# Mutating a minibinder against a bacterial gamma-glutamylcyclotransferase

Target, a bacterial gamma-glutamylcyclotransferase: MMIIKYFAYGSNMDPQRMKERGVNYISRKPAILEGWKLVFNKISSNNPNEGYANIIKDKNSKVEGCLYEVEESEIKKLDKYEGYPNHYTRTEIEVMVEGNKVFATTYKANPEKISDALKPSKEYLNHLLKGYDCFSKEYLEKLKKTETLD

Starting binder, 73 residues: VTPEERARQLYDEARELYRIYRKDGGDADERDRFAAVVNKLSDVLDRHGNGFYAEARRLIRAARRFFRRYEPN

Modelled complex:
């Protein structure tokens, strides 16, 4: 049994969404990814102006999210939702968890699936906001100010 | 092809795709193709709405709930 550390910064921060997707996790803790910026530039085929969560390198920014520990078989359930490997790819990043550096897997959008000038829906953003127990009050307030399509 | 005939064709296609994928979700490329059909149907109905379109509107709403369940990341 292999344990995968998975850093979630998008709608999978919502524990109810993980439950609905049938993903069982061992633990869920706050984590910080320094030197990256949260953007919403992953193209949606469902709504042509809608963007889903992604991260880009930015030395002056950080992404706050949830670190999940899951069995390897559980992470493969997420691949279906993420459209791995054509829509999102898996990559390894280093996050800070309780003051310690931890290597984790995350999903990052395939470059050919991103575009500028996209915005999330309010419904989609609300899933990220349900990750509030994983990030600071400052990050929550910034996230609430995200411009949405509706 | 008349707008009504086009709407019927798109509705029939969308209904079949929904039937196929509603339980197992399909893969992301299959969902993208399904969404394209739904969006085309919605466009036609927005320009030519009446009658038969109530069934089509219900299908569009159901399909959009399905897409929200499969939002990535």
């Amino acid at each position: 049994m292999m344990i995968i550390k998975y850093f979630a910064y998008g709608s999978n921060m919502d524990p109810q969404r993980m439950k609905e997707r049938g993903v069982n996790y061992i633990s869920r803790k706050p984590a910080i990814l320094e030197g990256w910026k949260l953007v919403f530039n992953k193209i949606s085929s469902n709504n042509p102006n809608e963007g889903y969560a992604n991260i880009i390198k930015d030395k002056n920014s950080k992404v706050e999210g949830c670190l999940y520990e899951v069995e390897e078989s559980e992470i493969k359930k997420l691949d279906k939702y993420e459209g791995y490997p054509n829509h999102y790819t898996r990559t390894e990043i280093e996050v800070m968890v309780e003051g310690n550096k931890v290597f984790a897997t995350t999903y990052k959008a395939n470059p050919e699936k991103i575009s500028d000038a996209l915005k999330p829906s309010k419904e989609y953003l609300n899933h990220l906001l349900k990750g509030y127990d994983c990030f600071s009050k400052e990050y929550l307030e910034k996230l609430k100010k995200t411009e949405t399509l509706d | 092809v008349t707008p009504e005939e086009r709407a019927r064709q798109l509705y029939d296609e969308a209904r079949e795709l929904y039937r196929i994928y509603r339980k197992d979700g399909g893969d992301a490329d299959e969902r993208d193709r399904f969404a394209a059909v739904v969006n085309k149907l919605s466009d036609v109905l927005d320009r030519h709405g009446n009658g038969f379109y109530a069934e089509a509107r219900r299908l569009i709403r159901a399909a959009r709930r399905f897409f929200r369940r499969y939002e990535p990341n």

The binder's second helix lay along the target's S45–N46 loop and H87. The end of its third helix met target R17, R21 and Y81, and its tail, E71 to N73, sat among target tyrosines Y9, Y52, Y88 and Y124.

Every structure and binding outcome here was computed, not measured. Each mutant was compared with the reference, meaning the best design up to that point.

## A28L/E71P

A28L/E71P was predicted to make the binder bind worse. In the reference, A28 rested against target H87, while E71 formed a salt bridge with target R17 and a backbone hydrogen bond to R21. The mutant could not be placed reliably. Proline removes the charge and restricts the backbone, though the larger leucine may also have mattered.

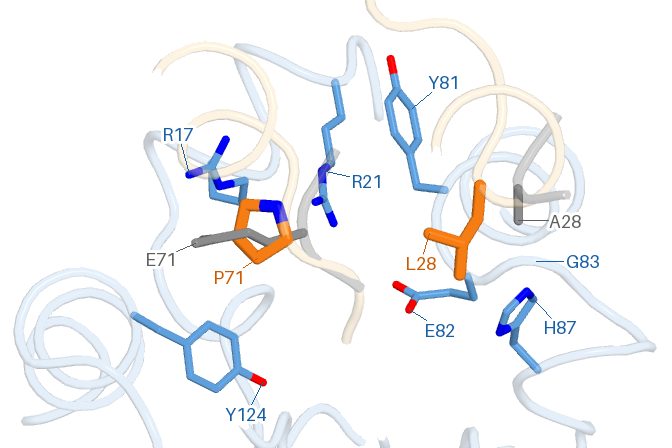
E71P and A28L near target R17, R21 and H87, with old side chains gray, new ones orange and target residues blue. In every panel, a dashed line is a polar contact in that particular model; only those that persist from model to model count as bonds in the text.

## N39Q/R68K

Predicted binding after N39Q/R68K was weaker. N39, on helix 2, had hydrogen-bonded to the backbone of target S45 and N46, and R68, on helix 3, had reached target R17 through its own backbone. Both swaps were conservative, yet the binder's position became uncertain, leaving no contacts to explain the loss.

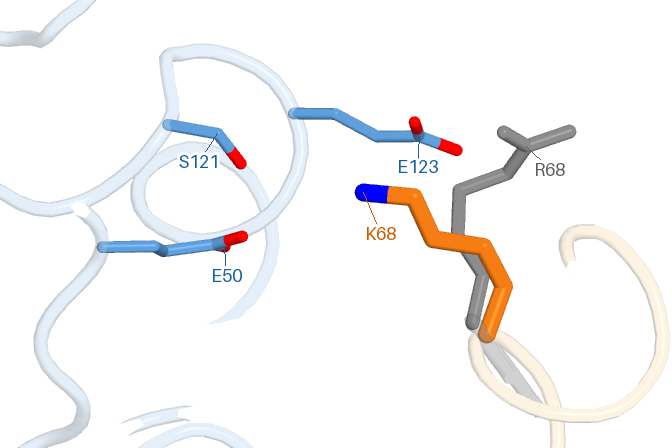
R68K beside target E50, S121 and E123.

## F67Y/N73P

F67Y/N73P seemed to hurt modelled binding badly, and no dependable complex emerged. F67 had leaned on target N46. The terminal N73 had stacked against target Y9 and Y88 and hydrogen-bonded to Y9, S11, A53, E82 and Y124. Proline lacks both the side-chain amide and the backbone NH, making it the likelier culprit.

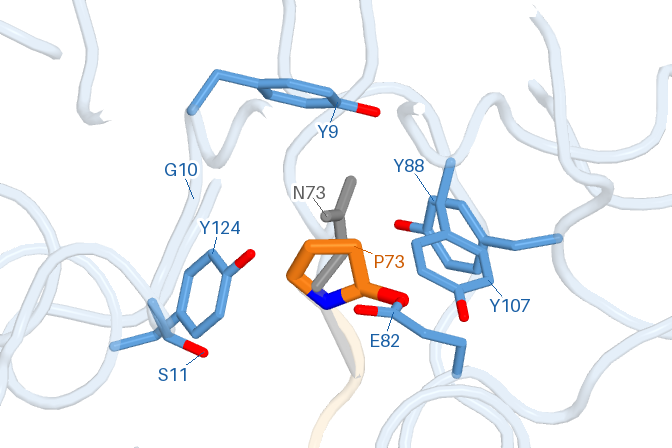
N73P among target Y9, S11, Y88 and Y124.

## N39Y/R58A

For N39Y/R58A, the predicted verdict was strongly favorable, and this mutant became the reference. Position 39 traded its hydrogen bonds to the target loop for packing against target P48, while binder D29 lost its bond to target N86. Aromatic rings stack well on proline, which plausibly explains the gain. Position 58 had no lasting target contact either way, but an indirect contribution remained possible.

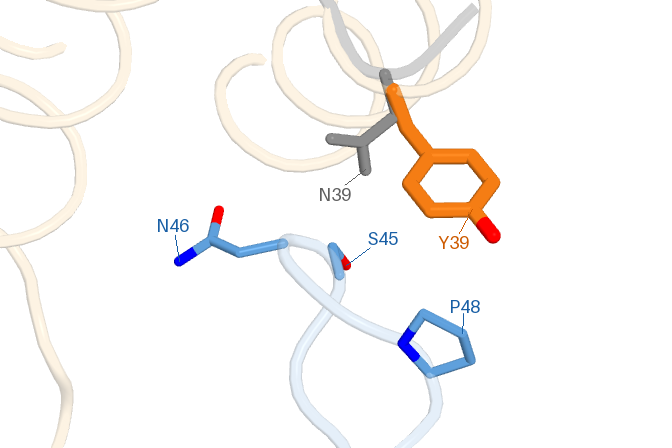
N39Y beside target S45, N46 and P48.

## G26E/A35T

With G26E/A35T in place, the binder was expected to bind much worse, and its placement was unclear. G26, in the loop before helix 2, had only grazed target K80, and A35 had sat against target S45. Glutamate may have strained a turn suited to glycine, or the branched threonine may have crowded S45.

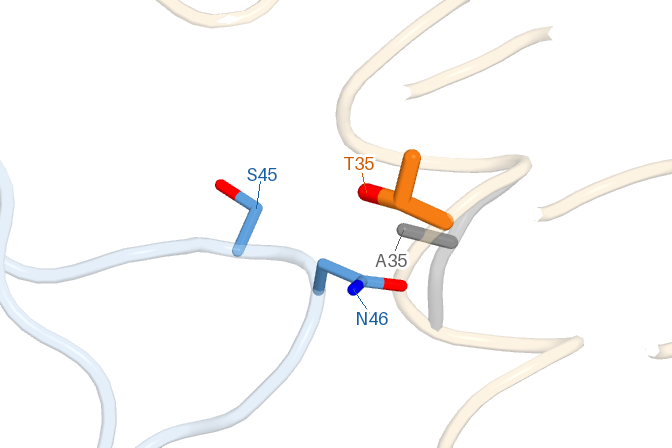
A35T next to target S45 and N46.

## V37P/Y70M

V37P/Y70M made the binder much worse in the prediction. Methionine kept the tyrosine's contact with target Y81, and binder R31 and R68 even gained polar links to target Y81 and E123. The contacts did not explain the drop. Position 37 made no steady target contact, but a proline inside helix 2 could have destabilized it.

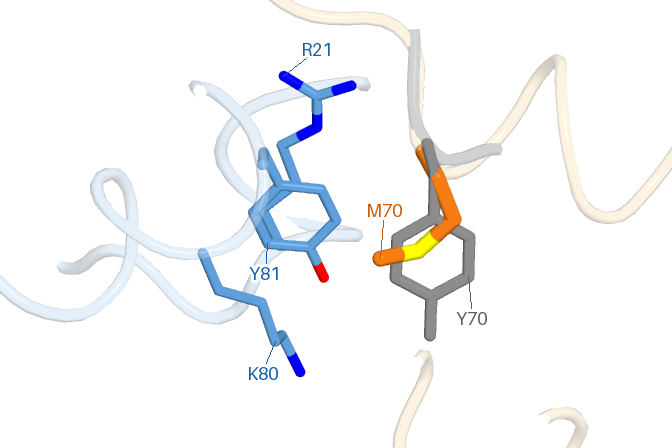
Y70M near target R21, K80 and Y81.

## A35G/F67L

Computed binding after A35G/F67L was about the same, so the reference stayed. Glycine gave up most of the contact with target S45, leucine took over the phenylalanine's place against target N46, and binder Y39 now touched N46 too. These small losses and gains may have cancelled.

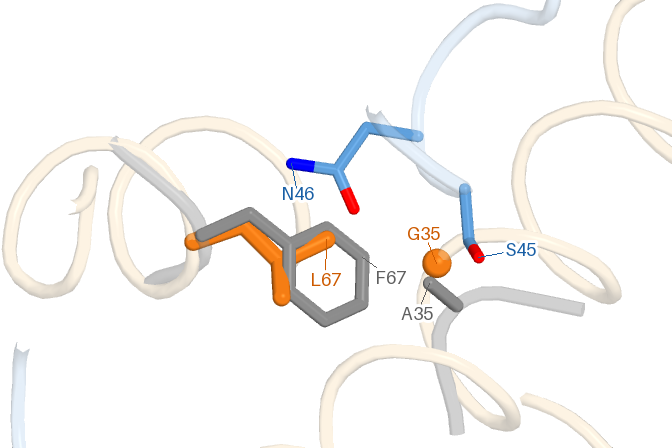
A35G and F67L beside target S45 and N46.

## D24G/A28N

D24G/A28N appeared to hurt predicted binding. Position 24, on helix 1, lost its backbone hydrogen bond to target K80. N28 pressed on target G83 and H87, which alanine had only brushed in this reference, but binder D29 lost its bond to H87. The closer packing may not have repaid the lost hydrogen bonds.

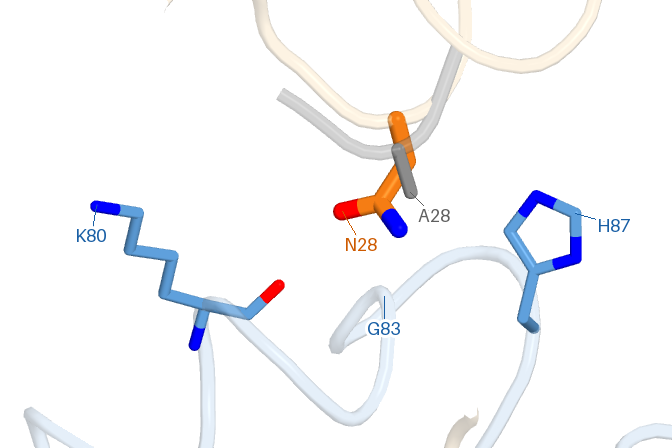
A28N near target K80, G83 and H87.

## A35G/Y70M

The computed verdict on A35G/Y70M was favorable, and both mutations were carried forward. G35 again eased away from target S45, and M70 retained the contact with target Y81. Binder F67 now reached S45, R31 bonded to the Y81 backbone, and D29 regained target N86. Smaller or more flexible side chains may have let the helices settle closer. Neither mutation was tested alone, but this result pointed to V37P as the earlier problem.

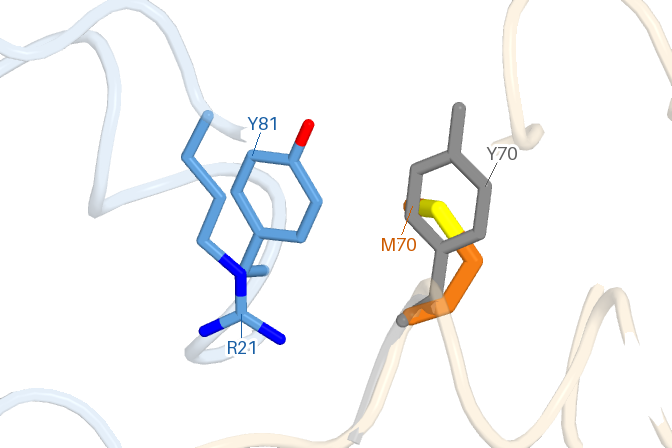
Y70M beside target R21 and Y81.

## A28S/D32S

With A28S/D32S, modelled binding was far weaker. S32 kept the aspartate's hydrogen bond to target S45 but no longer packed there, and position 28 shifted from target H87 to G83. Binder D29 lost its bonds to both N86 and H87. Serine's shorter reach and missing charge at 32 may have loosened this end of helix 2.

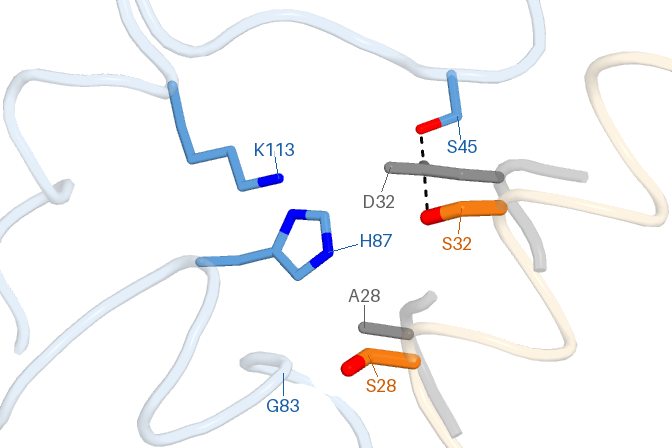
D32S and A28S near target S45, G83, H87 and K113.

## D43K/R64E

D43K/R64E was predicted to make the binder bind better, and it became the reference. Neither new residue held a steady target contact, and R64 had only skimmed target N46. Elsewhere, binder A28 gained contact with target G83 and a backbone hydrogen bond to H87, and D32 settled against H87, although D29 lost its bond to H87 and R68 its salt bridge to target E123. The benefit was presumably indirect, perhaps from redistributed surface charge.

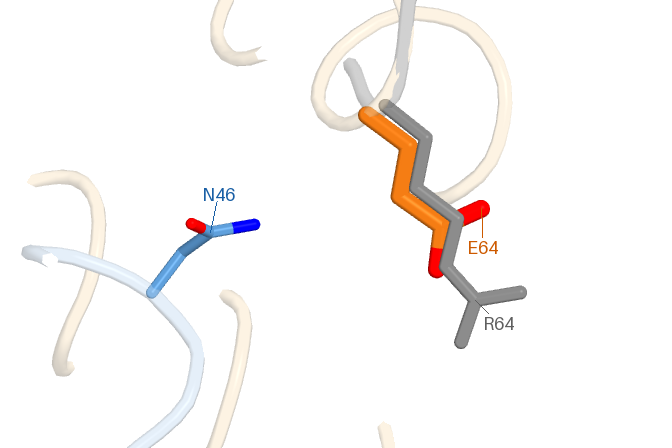
R64E near target N46.

## D32H/F34L

Expected binding after D32H/F34L was much weaker. D32 had hydrogen-bonded to target S45 and H87 and paired with target K113. Histidine spread across target I43 to S45 and H87, but could not replace that salt bridge, and binder A28 lost its hold on target G83 and H87. Position 34 made no steady target contact, so any effect there probably came through the fold.

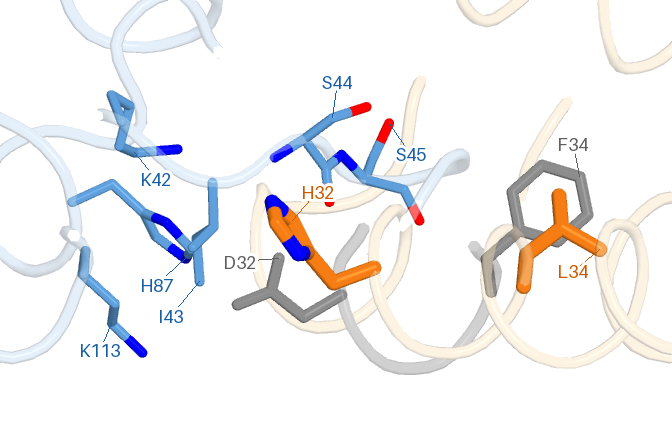
D32H and F34L, with target I43, S44, S45, H87 and K113.

## R31I/M70I

R31I/M70I looked harmful to predicted binding. R31, on helix 2, had donated hydrogen bonds to the backbone of target K80 and Y81, which isoleucine's side chain cannot do. I70 still touched Y81 but lacked methionine's contact with K80. Both changes thinned the same patch, so either could have been responsible.

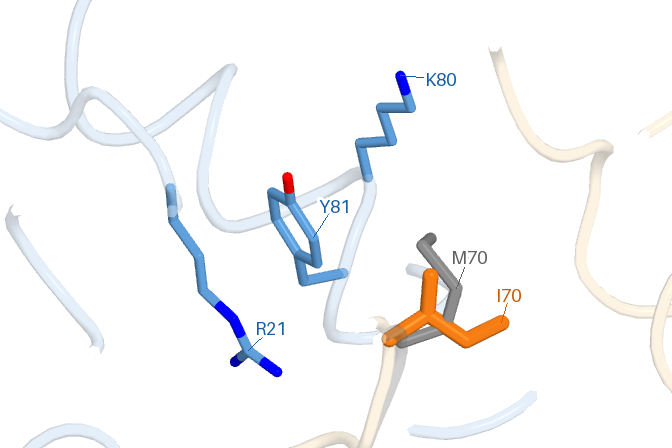
M70I near target R21, K80 and Y81.

## D32Q/F67L

On D32Q/F67L, the modelled verdict was strongly unfavorable. Neutral glutamine kept none of the aspartate's bonds to target S45, H87 or K113, and L67 made only glancing contact with target S45 and N46. Binder D29 picked up H87 and K113, apparently without compensating. F67L had appeared in a neutral mutant before, so D32Q was the stronger suspect.

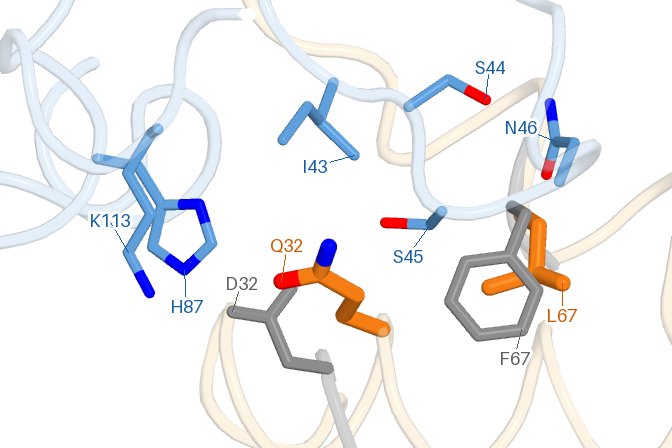
D32Q and F67L near target S45, N46, H87 and K113.

## Y39V/F67I

With Y39V/F67I in place, the binder was predicted to bind far worse and had no trustworthy position on the target. Y39 had covered target P48, and F67 had covered S45 and N46. Replacing both rings with smaller, branched side chains probably left that loop poorly supported.

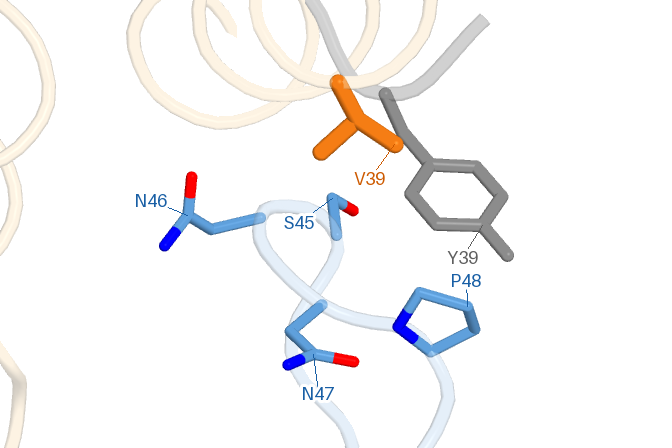
Y39V beside the target loop from S45 to P48.

## Y39R/E71R

Y39R/E71R made computed binding much worse. R71 turned the glutamate's repulsion from target E50 and E123 into salt bridges, but gave up the one to target R17. R39 still lay against target P48, though without a ring, and binder D32 lost its salt bridge to target K113. The new charge pairs seemingly did not make up for these losses.

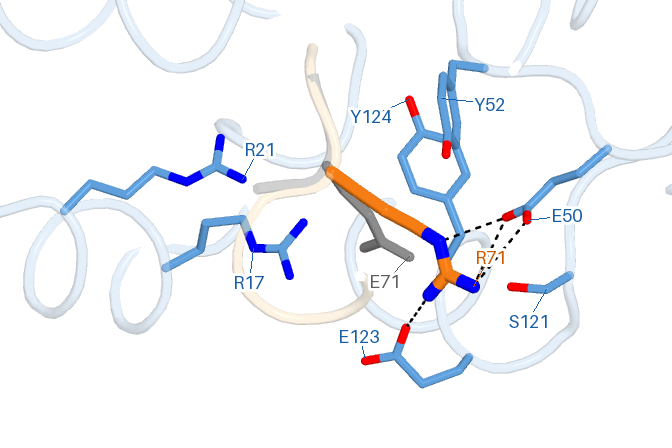
E71R among target R17, R21, E50 and E123.

## M70L/P72W

Predicted binding after M70L/P72W was far weaker. P72 had nestled against target Y52, E82 and Y88. Tryptophan kept Y52 but turned toward R17, E123, Y124 and H127, and binder E71 lost its links to target R17 and R21. L70 held target Y81 but not K80. The bulky ring probably pushed the tail out of its original fit.

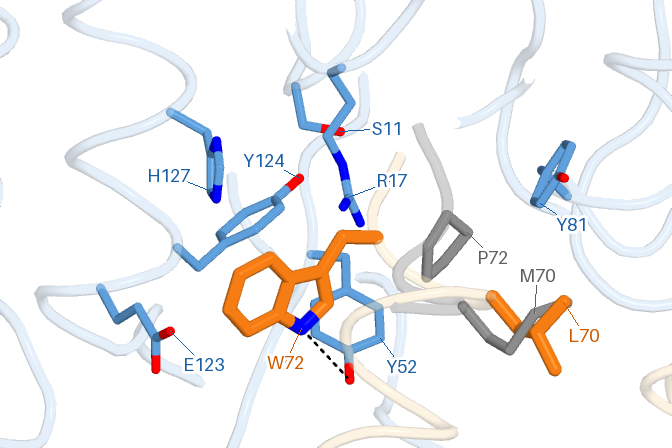
P72W and M70L near target R17, Y52, Y81, Y124 and H127.

## The final design and what this target wants

The best design overall was the D43K/R64E mutant, which also carried A35G, N39Y, R58A and Y70M. It was predicted to bind far better than the start, with a confidently modelled interface.

Final binder: VTPEERARQLYDEARELYRIYRKDGGDADERDRFGAVVYKLSKVLDRHGNGFYAEARALIRAAERFFRRMEPN

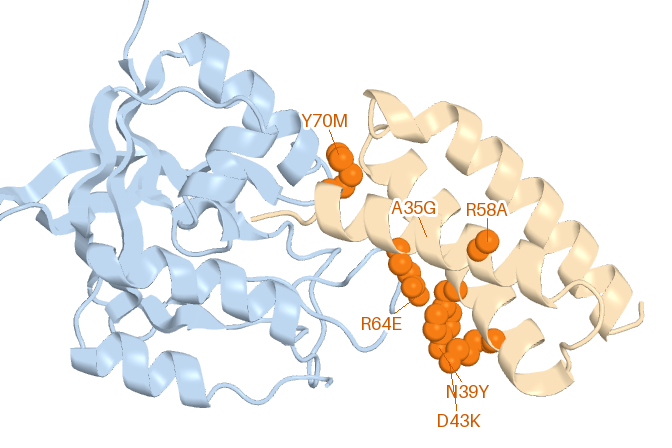
The final complex, with the target pale blue, the binder pale orange and side chains that differ from the start as orange spheres.

The predictions favored keeping the binder's E71–P72–N73 tail: an acid for target R17, a compact proline, and an amide hydrogen-bonding among the target tyrosines. On helix 2, they favored a small A28 against target G83 and H87, R31 for the target's K80–Y81 backbone, D32 between target S45, H87 and K113, and an aromatic Y39 on target P48. On helix 3, they favored F67 on the target's S45–N46 loop and, together with G35, a flexible M70 on target K80 and Y81.

Mutants fared worse in the models when they introduced proline into helix 2 or the tail, added bulk at 72, or removed the acid at 32 or 71, even when new contacts appeared. All mutations came in pairs, so these single-position preferences remain inferences.